# Designing a minibinder for a Suillus lectin-domain protein

The target is a ricin B lectin domain-containing protein from the fungus Suillus, possibly just one domain of it.

Target sequence: MSSLSVLALTPFLSSISSESPPLHCATAMQPGIYKFINRQSGTAMDLAKNDNTSVVGSPPCDNDSTQKWEIAPLGAGHTIRNMRTGAHLSVKGLHRNAAIFAGSFPVAWELRTVKVDHENAEMIEIRWPHTQHTFDLAGYGSSAPGTKVQLMDTHISPIDYRCRLWKPIFIQHILHSVLLERVGEDDETSSTTTINAADVPEGGELVLVTTTTSTTRTVVTKIPK

The 63-residue starting binder: QRPPFTITSLENGNSGQIIAQYGKRSVTVYFQYKSSNKEERKKRRKEAKEFAKDLAEDLLKQQ

Predicted structure:
Amino acid sequence: MSSLSVLALTPFLSSISSESPPLHCATAMQPGIYKFINRQSGTAMDLAKNDNTSVVGSPPCDNDSTQKWEIAPLGAGHTIRNMRTGAHLSVKGLHRNAAIFAGSFPVAWELRTVKVDHENAEMIEIRWPHTQHTFDLAGYGSSAPGTKVQLMDTHISPIDYRCRLWKPIFIQHILHSVLLERVGEDDETSSTTTINAADVPEGGELVLVTTTTSTTRTVVTKIPK
Amino acid sequence: QRPPFTITSLENGNSGQIIAQYGKRSVTVYFQYKSSNKEERKKRRKEAKEFAKDLAEDLLKQQ
Repeated sequence: MSSLSVLALTPFLSSISSESPPLHCATAMQPGIYKFINRQSGTAMDLAKNDNTSVVGSPPCDNDSTQKWEIAPLGAGHTIRNMRTGAHLSVKGLHRNAAIFAGSFPVAWELRTVKVDHENAEMIEIRWPHTQHTFDLAGYGSSAPGTKVQLMDTHISPIDYRCRLWKPIFIQHILHSVLLERVGEDDETSSTTTINAADVPEGGELVLVTTTTSTTRTVVTKIPK
Repeated sequence: QRPPFTITSLENGNSGQIIAQYGKRSVTVYFQYKSSNKEERKKRRKEAKEFAKDLAEDLLKQQ
């Protein structure tokens, strides 16, 4: 009944306000390795080297792998993993000023694209899924090195809100060489490309891919039914 | 003294979520298994449940 009139009207203008985009659709963010620059401070989201646990703002440095974060799908959101240590962004509570830290248990974060006045949506909020708790650089986005990254859900002015906005800077895709370290048998005459089961859509087909050595022999076998 | 959480587990293949609820407040933790080994899956699920309970307890401490 409802298919006739709505789609023709506003295909790309349906969200003039930035309030309503769904979690998954709003990010549209490709998995990969990123830096995150705070809109207020210009500092980078960084894993503190002194404890490998605290997540802080630091002067940007392209040579520091502690400022590089892998984004990968998990559930309705994404994990955020530090490239130096492999630890995942996490929290111990969902309260005002709860510290963001890097821990061993991967949890999902909602990466929300945010349209800022007169700008296209190149900024993101990082939220705990289904909540208003978002990453906040403390001190209203202080540029002091070592400033805490924390959760906040309070209402603040639009100018102050810049401390909760991050510019994602894409660095690289996740390469297949990382996947080869996860494949169990390297020494046979054939190799197998492993597909992460979490990436298979519901109802999807499981495909066995066998790559045989030396030059390139890729065998893709579709499993019937 | 606090009432217990309702813990709901939803799983599909290698993915899952734990929902810890009390009244209208809830915490959702998404998790993923890294292994088909039954003991490792049991451990991962327990980790996710404890994580959800810890966050839910923290949420209830807020006045």

The site is mostly loops, taking in the target's Pro73 to Ala76, Ser90 to His95, Ser104 to Ala108, Trp128 to His130, and His133. The binder meets it with its third strand and its helix.

All structures and binding effects here are computational predictions, not measurements. Each variant is compared with the parent sequence, the best design so far. Substitutions always refer to the binder.

## 1. Y30H and L55K

How would binding shift if the binder took on Y30H and L55K? It is predicted to weaken sharply.

The strand's Tyr30 lies against the target's Leu74, Gly75, Ala76, Ala108 and Pro129 and hydrogen-bonds to its His130. The helix's Leu55 rests on the target's Lys92 to Leu94 and Trp128. The variant cannot be placed reliably. A smaller ring or a charge in a nonpolar patch could each be responsible.

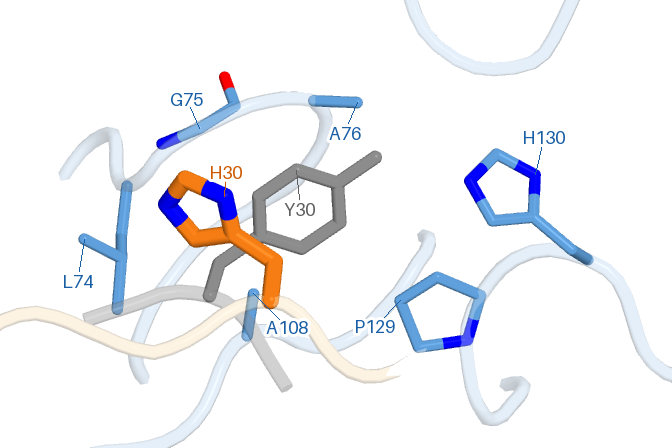
Y30H near the target's Leu74, Pro129 and His130, with the old side chain gray, the new one orange and target residues blue. In every panel, a dashed line is a polar contact in that particular model; the discussion ignores those that don't recur across predictions.

## 2. T28S, Q32R and A48W

Are T28S, Q32R and A48W a good idea or a bad one? A bad one, with predicted affinity falling steeply.

On the strand, Thr28 touches the target's His130 and hydrogen-bonds through its backbone to the target's Trp128, while Gln32 grazes the target's Leu74. The helix's Ala48 sits against the target's Phe105. No dependable complex emerges. Tryptophan may overfill alanine's space, though its effect is not isolated.

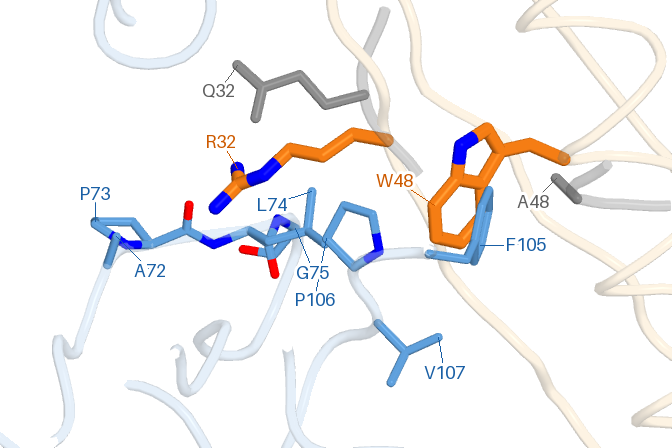
A48W and Q32R near the target's Leu74, Phe105 and Pro106.

## 3. E11S

True or false: E11S would cost the binder some binding. True, and the predicted loss is large.

Neither Glu11, in the first strand, nor the serine replacing it keeps steady contact with the target, yet the binder shifts position. The contacts do not explain this result.

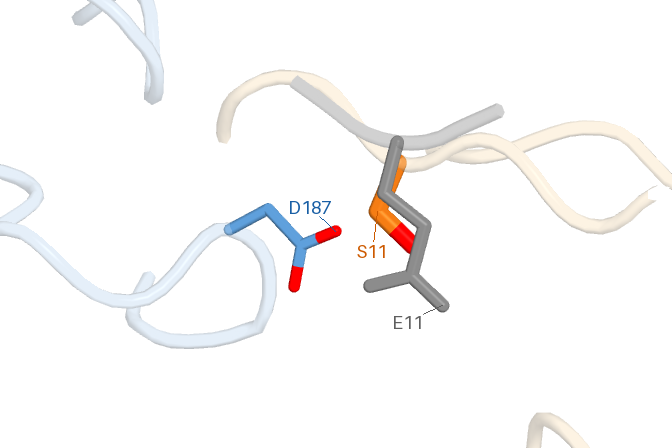
E11S with the target's Asp187.

## 4. D58Y

Does D58Y hurt or help binding? It is predicted to hurt badly.

The helix's Asp58 nestles against the target's Gly93 and His95, hydrogen-bonding to that histidine and to the backbone of the target's Leu94. With tyrosine, the binder's placement becomes uncertain. A bulky ring probably cannot reproduce the bonds of a short carboxylate.

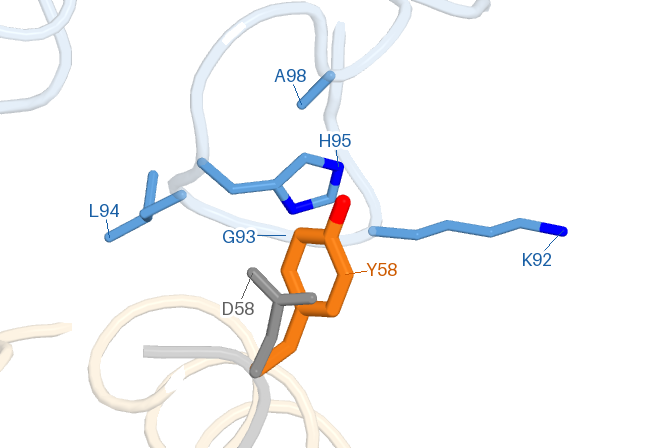
D58Y beside the target's Gly93, Leu94 and His95.

## 5. N12I, R44S and Q62L

What is the likely effect of N12I, R44S and Q62L? Likely a heavy loss in binding.

Asn12, in the first strand, has no lasting target contact. On the helix, Arg44 leans on the target's Phe105, and Gln62 touches the target's His95 and hydrogen-bonds to its Leu94 backbone. The variant finds no trustworthy fit. Two polar side chains turn hydrophobic and a long one shortens, and their effects cannot be separated.

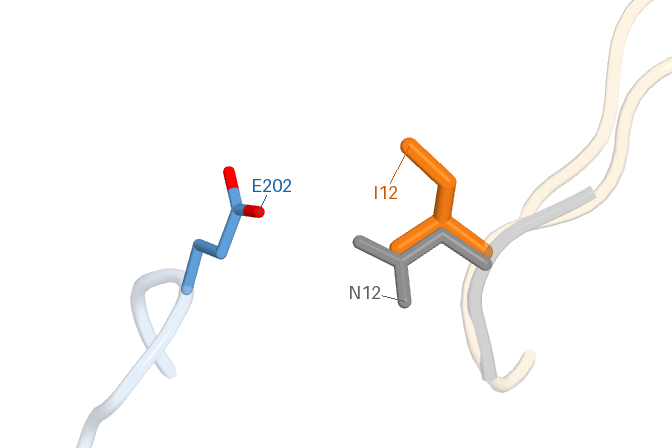
N12I with the target's Glu202.

## 6. V27A, E47Q and D58E

Are V27A, E47Q and D58E affinity-enhancing, reducing or neutral? Strongly affinity-reducing, by prediction.

In the parent sequence, the strand's Val27 touches the target's Leu94 and the helix's Glu47 touches the target's Phe105. The variant's binding mode is unresolved. Alanine offers less nonpolar surface, glutamine drops a charge, and glutamate's extra carbon may misalign the hydrogen bonds that Asp58 makes.

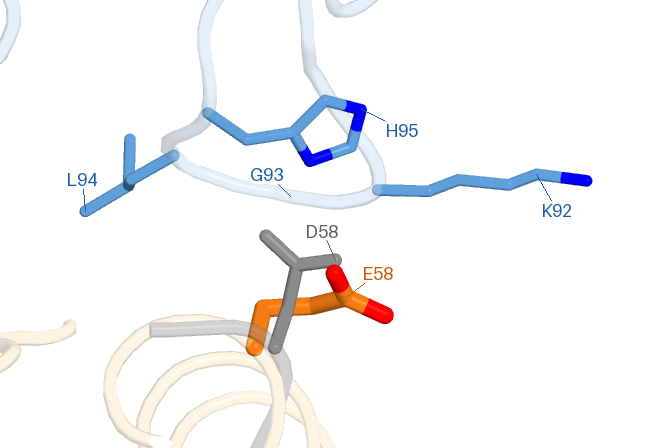
D58E beside the target's Gly93, Leu94 and His95.

## 7. S15V, A48F and Q62L

How would binding respond to S15V, A48F and Q62L? It would likely weaken a great deal.

Ser15, in the second strand, makes no steady contact, while Ala48 and Gln62 meet the target's Phe105 and His95 respectively. No convincing arrangement results. A large ring at 48 and leucine at 62 have each accompanied an earlier loss, so both are suspects.

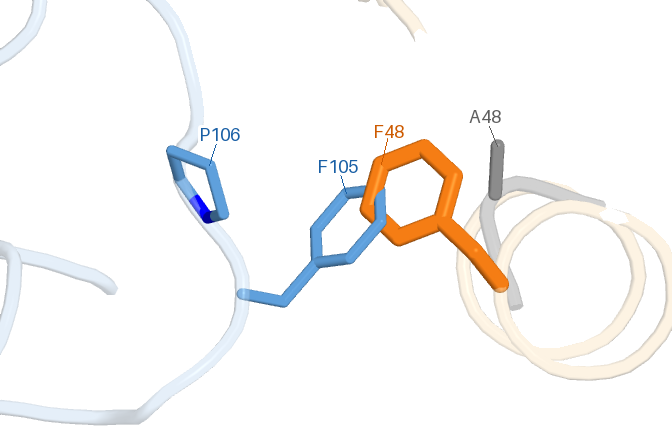
A48F next to the target's Phe105 and Pro106.

## 8. Q62N

Is Q62N a good idea or a bad one? A good one, as predicted affinity rises.

At the helix's end, asparagine keeps the amide but is one carbon shorter. It still touches the target's His95, gives up the hydrogen bond to the target's Leu94 backbone, and the binder repositions. That bond appears dispensable, though the contacts do not explain the gain. Q62N joins the parent sequence.

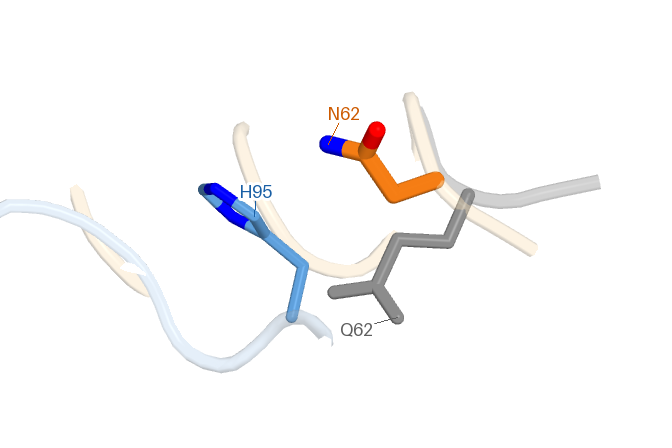
Q62N beside the target's His95.

## 9. D58G

True or false: D58G would cost the binder some binding. True, with a severe loss predicted.

Glycine has no side chain to hydrogen-bond with the target's Leu94 and His95, and it tends to destabilize helices. The binder can no longer be positioned with confidence. Since both glycine and tyrosine fare poorly, aspartate's particular bonding geometry probably matters.

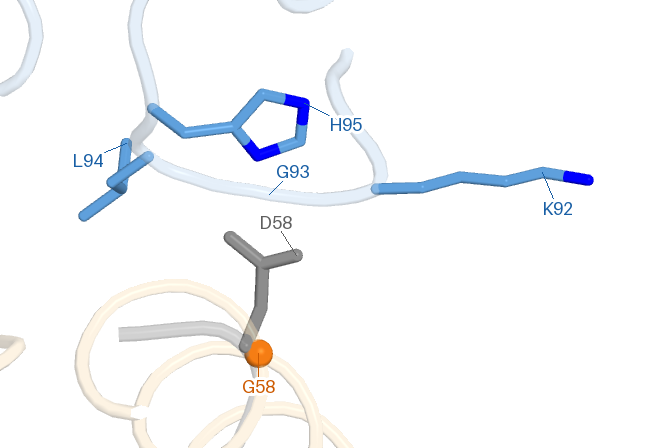
D58G beside the target's Gly93, Leu94 and His95.

## 10. F51W

Does F51W hurt or help? It hurts considerably, according to the prediction.

The helix's Phe51 fits against the target's Phe105 and Val107. Tryptophan is also aromatic, but the variant has no reliable bound position. Its larger double ring probably exceeds the room in this hydrophobic patch.

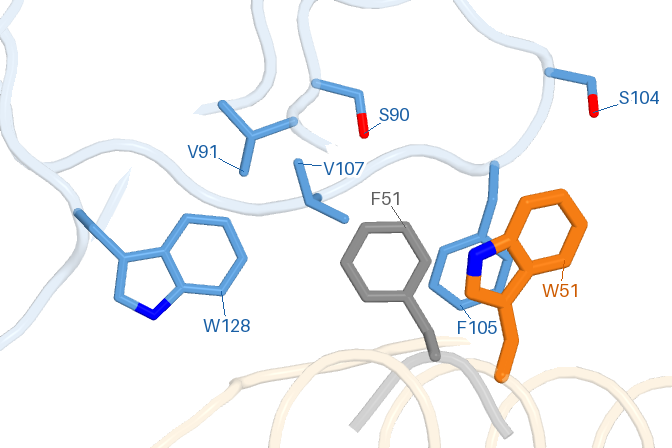
F51W among the target's Phe105, Val107 and Trp128.

## 11. Q1S and L10R

What is the likely effect of Q1S and L10R? Likely a gain in binding.

Neither the N-terminal position nor position 10, in the first strand, steadily touches the target before or after. The binder moves, and its Leu55 loses a contact that the parent sequence makes with the target's Val91. Arginine may suit a solvent-facing spot better than leucine, but the contacts offer no explanation. Both substitutions are carried forward.

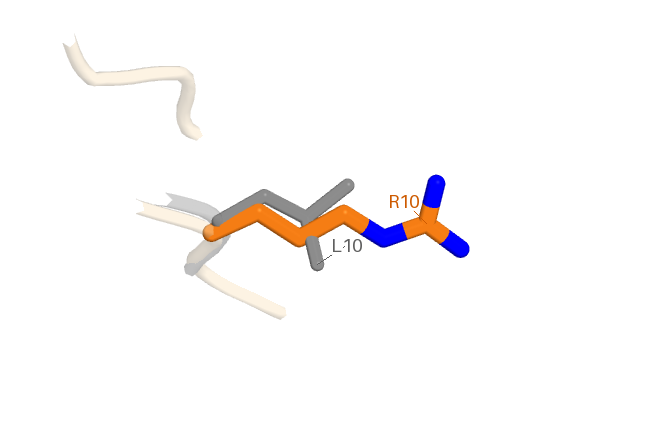
L10R, with no target residue near enough to draw.

## 12. S15Q

Is S15Q affinity-enhancing, reducing or neutral? About neutral, by prediction.

Serine has no steady partner here. The longer glutamine reaches the target's Leu74 and hydrogen-bonds to its Gly75 backbone, and the binder shifts. The new bond may only repay the cost of displacing water and fixing a flexible side chain. The parent sequence stays as it is.

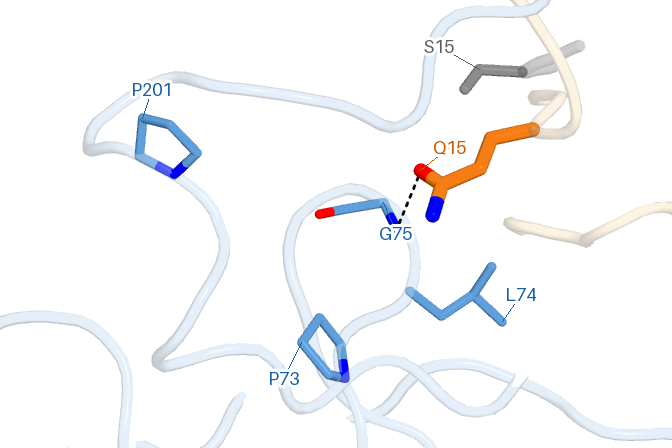
S15Q near the target's Pro73, Leu74 and Gly75.

## 13. G13A and L55M

How would binding shift with G13A and L55M? It is expected to weaken greatly.

Methionine keeps Leu55's contacts with the target's Lys92 to Leu94 and Trp128, and adds the target's Val91. The binder moves, and its Gln32 settles on the target's Leu74. Loop position 13 has no steady contact either way. The added contacts do not explain the loss. Alanine may strain a turn that needs glycine, or methionine may fit less well.

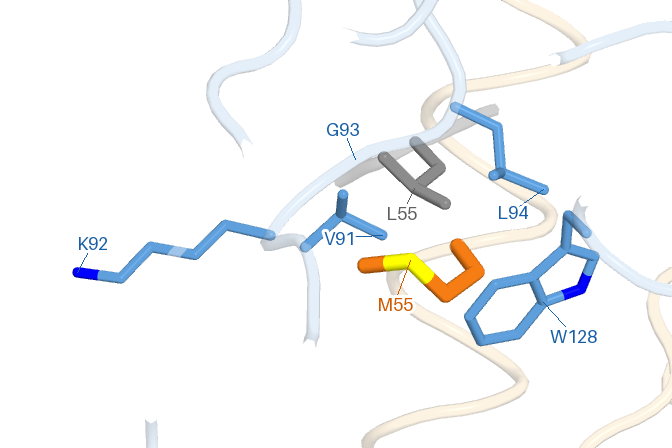
L55M among the target's Val91, Leu94 and Trp128.

## 14. S15Q, K34R and R44D

Are S15Q, K34R and R44D a good idea or a bad one? A good one, with binding predicted to strengthen.

Gln15 again engages the target's Leu74 and Gly75. In a loop where Lys34 has no steady contact, Arg34 hydrogen-bonds to the side chain and backbone of the target's Ser104 and lies on its Phe105 and Pro106. Asp44 touches the target's Phe105, as Arg44 does in the parent sequence.

As the binder shifts, Tyr30 gains a backbone hydrogen bond with the target's Ala108 and Gln32 meets the target's Leu74. The binder's Phe31 gains contact with the target's Phe105 while its Phe51 loses it.

Arginine's flat, donor-rich guanidinium plausibly suits this loop, and S15Q alone is neutral, but K34R and R44D are never separated. All three enter the parent sequence.

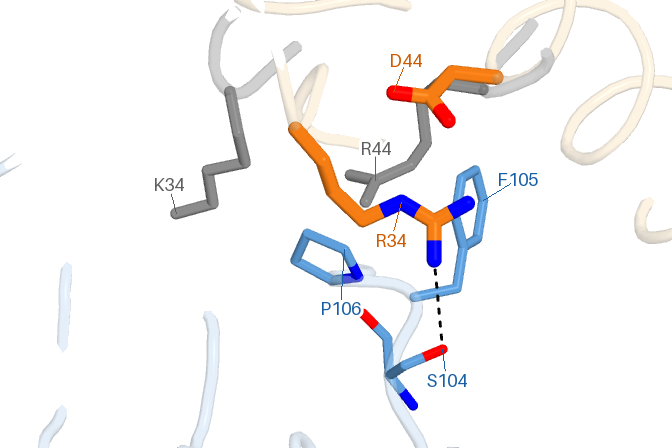
K34R and R44D around the target's Ser104, Phe105 and Pro106.

## 15. K24P and K61A

True or false: K24P and K61A would cost the binder some binding. False, as predicted binding is about the same.

Loop position 24 and helix position 61 lack steady target contacts before and after, although the binder shifts. These lysines seem to contribute little. Neither substitution is kept.

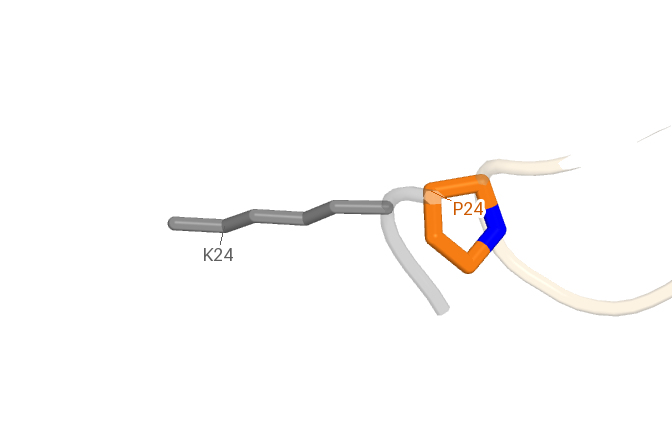
K24P, with no target residue near enough to draw.

## 16. K24H, Y30L and D44E

Do K24H, Y30L and D44E hurt or help? They are predicted to hurt substantially.

Leu30 keeps its contact and backbone bond with the target's Ala108, but loses tyrosine's contacts with the target's Gly75, Ala76 and Pro129 and the hydrogen bond to its His130. Glu44 only brushes the target's Phe105, and position 24 still has no steady partner. The binder shifts, parting Val29 from the target's Trp128 and Arg34 from the target's Phe105. Losing tyrosine's ring and hydroxyl is the likeliest cause, though it is not isolated.

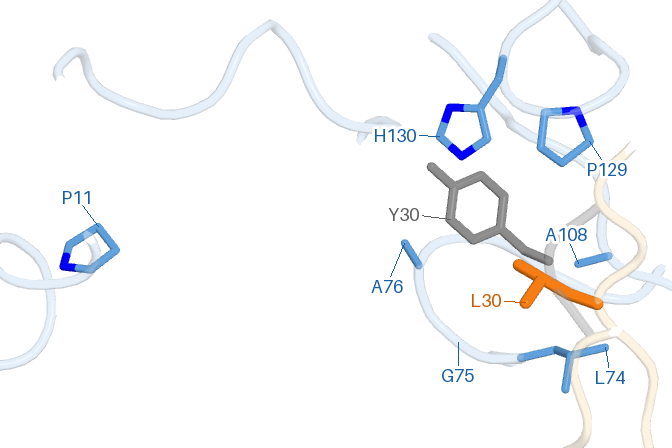
Y30L near the target's Ala108, Pro129 and His130.

## 17. N12R and K53E

What is the likely effect of N12R and K53E? Likely no real change.

The binder shifts and Arg12 just skims the target's Phe12, whereas Asn12 has no steady contact. Helix position 53 stays without one despite its charge reversal. Both seem too peripheral to matter much, and neither substitution is kept.

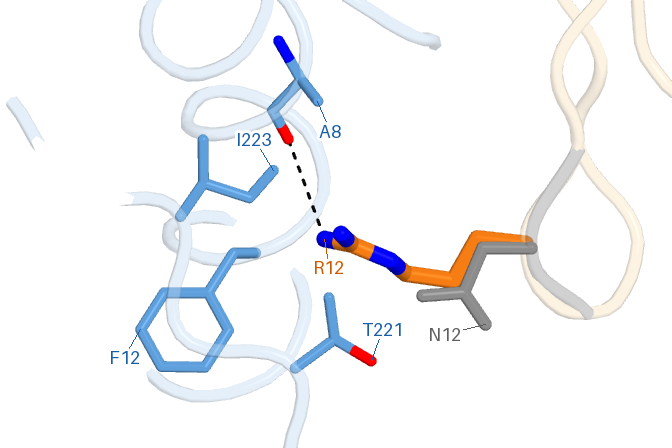
N12R near the target's Ala8, Phe12, Thr221 and Ile223.

## 18. E47D, A48K and D58R

Are E47D, A48K and D58R affinity-enhancing, reducing or neutral? Markedly affinity-reducing, by prediction.

The substitutions shorten Glu47 and enlarge Ala48, both against the target's Phe105, and replace the carboxylate bonded to the target's Leu94 and His95 with a long cation. No credible complex emerges. This fits earlier losses involving positions 48 and 58, without showing which matters more.

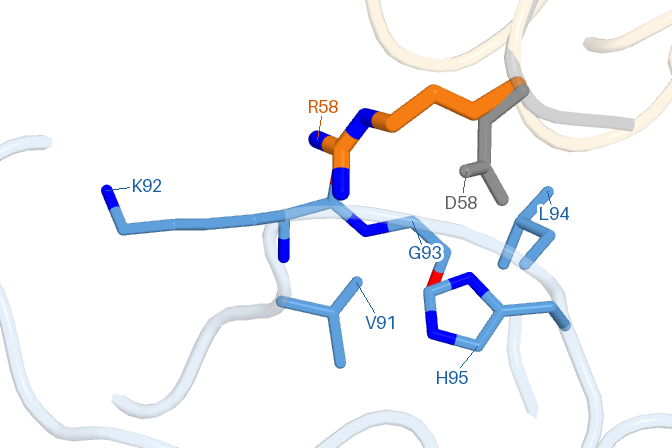
D58R beside the target's Lys92, Leu94 and His95.

## What this target wants from a binder

The best design is variant 14, which carries Q1S, L10R, S15Q, K34R, R44D and Q62N. It has a confidently modelled interface and is predicted to bind far better than the starting binder.

Final sequence: SRPPFTITSRENGNQGQIIAQYGKRSVTVYFQYRSSNKEERKKDRKEAKEFAKDLAEDLLKNQ

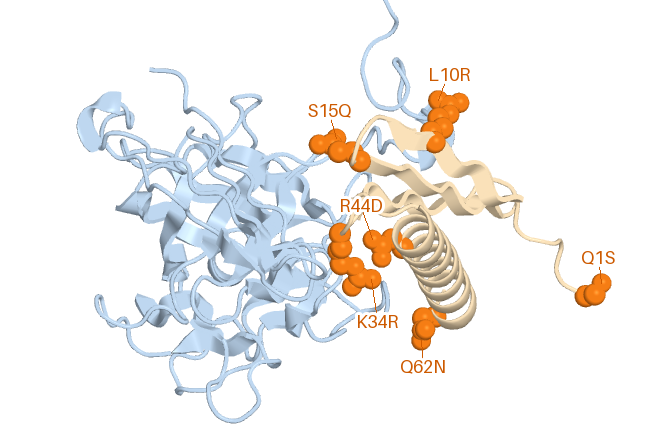
The final complex, with the target pale blue, the binder pale orange and side chains that differ from the start as orange spheres.

The predictions favor a strand at binder positions 27 to 32 whose backbone hydrogen-bonds to the target's Trp128, Ala108 and Pro106. Tyrosine at 30 supplies a broad ring and a hydrogen bond to the target's His130, flanked by nonpolar Val27, Val29 and Phe31. Arginine at 34 extends the interface to the target's Ser104, though its benefit appears only in combination.

On the helix, they favor a small alanine at 48 against the target's Phe105, with phenylalanine at 51 and leucine at 55 covering the target's Val107, Trp128 and Leu94. Beside the target's His95, they favor short polar side chains: aspartate at 58 and asparagine at 62.

The clearest things to avoid are tyrosine or glycine at 58, tryptophan at 51 and, despite its lack of contacts, serine at 11. Combined substitutions also caution against bulk at 48, leucine at 62, and replacing Tyr30 or Leu55. Extra contacts alone do not ensure stronger predicted binding.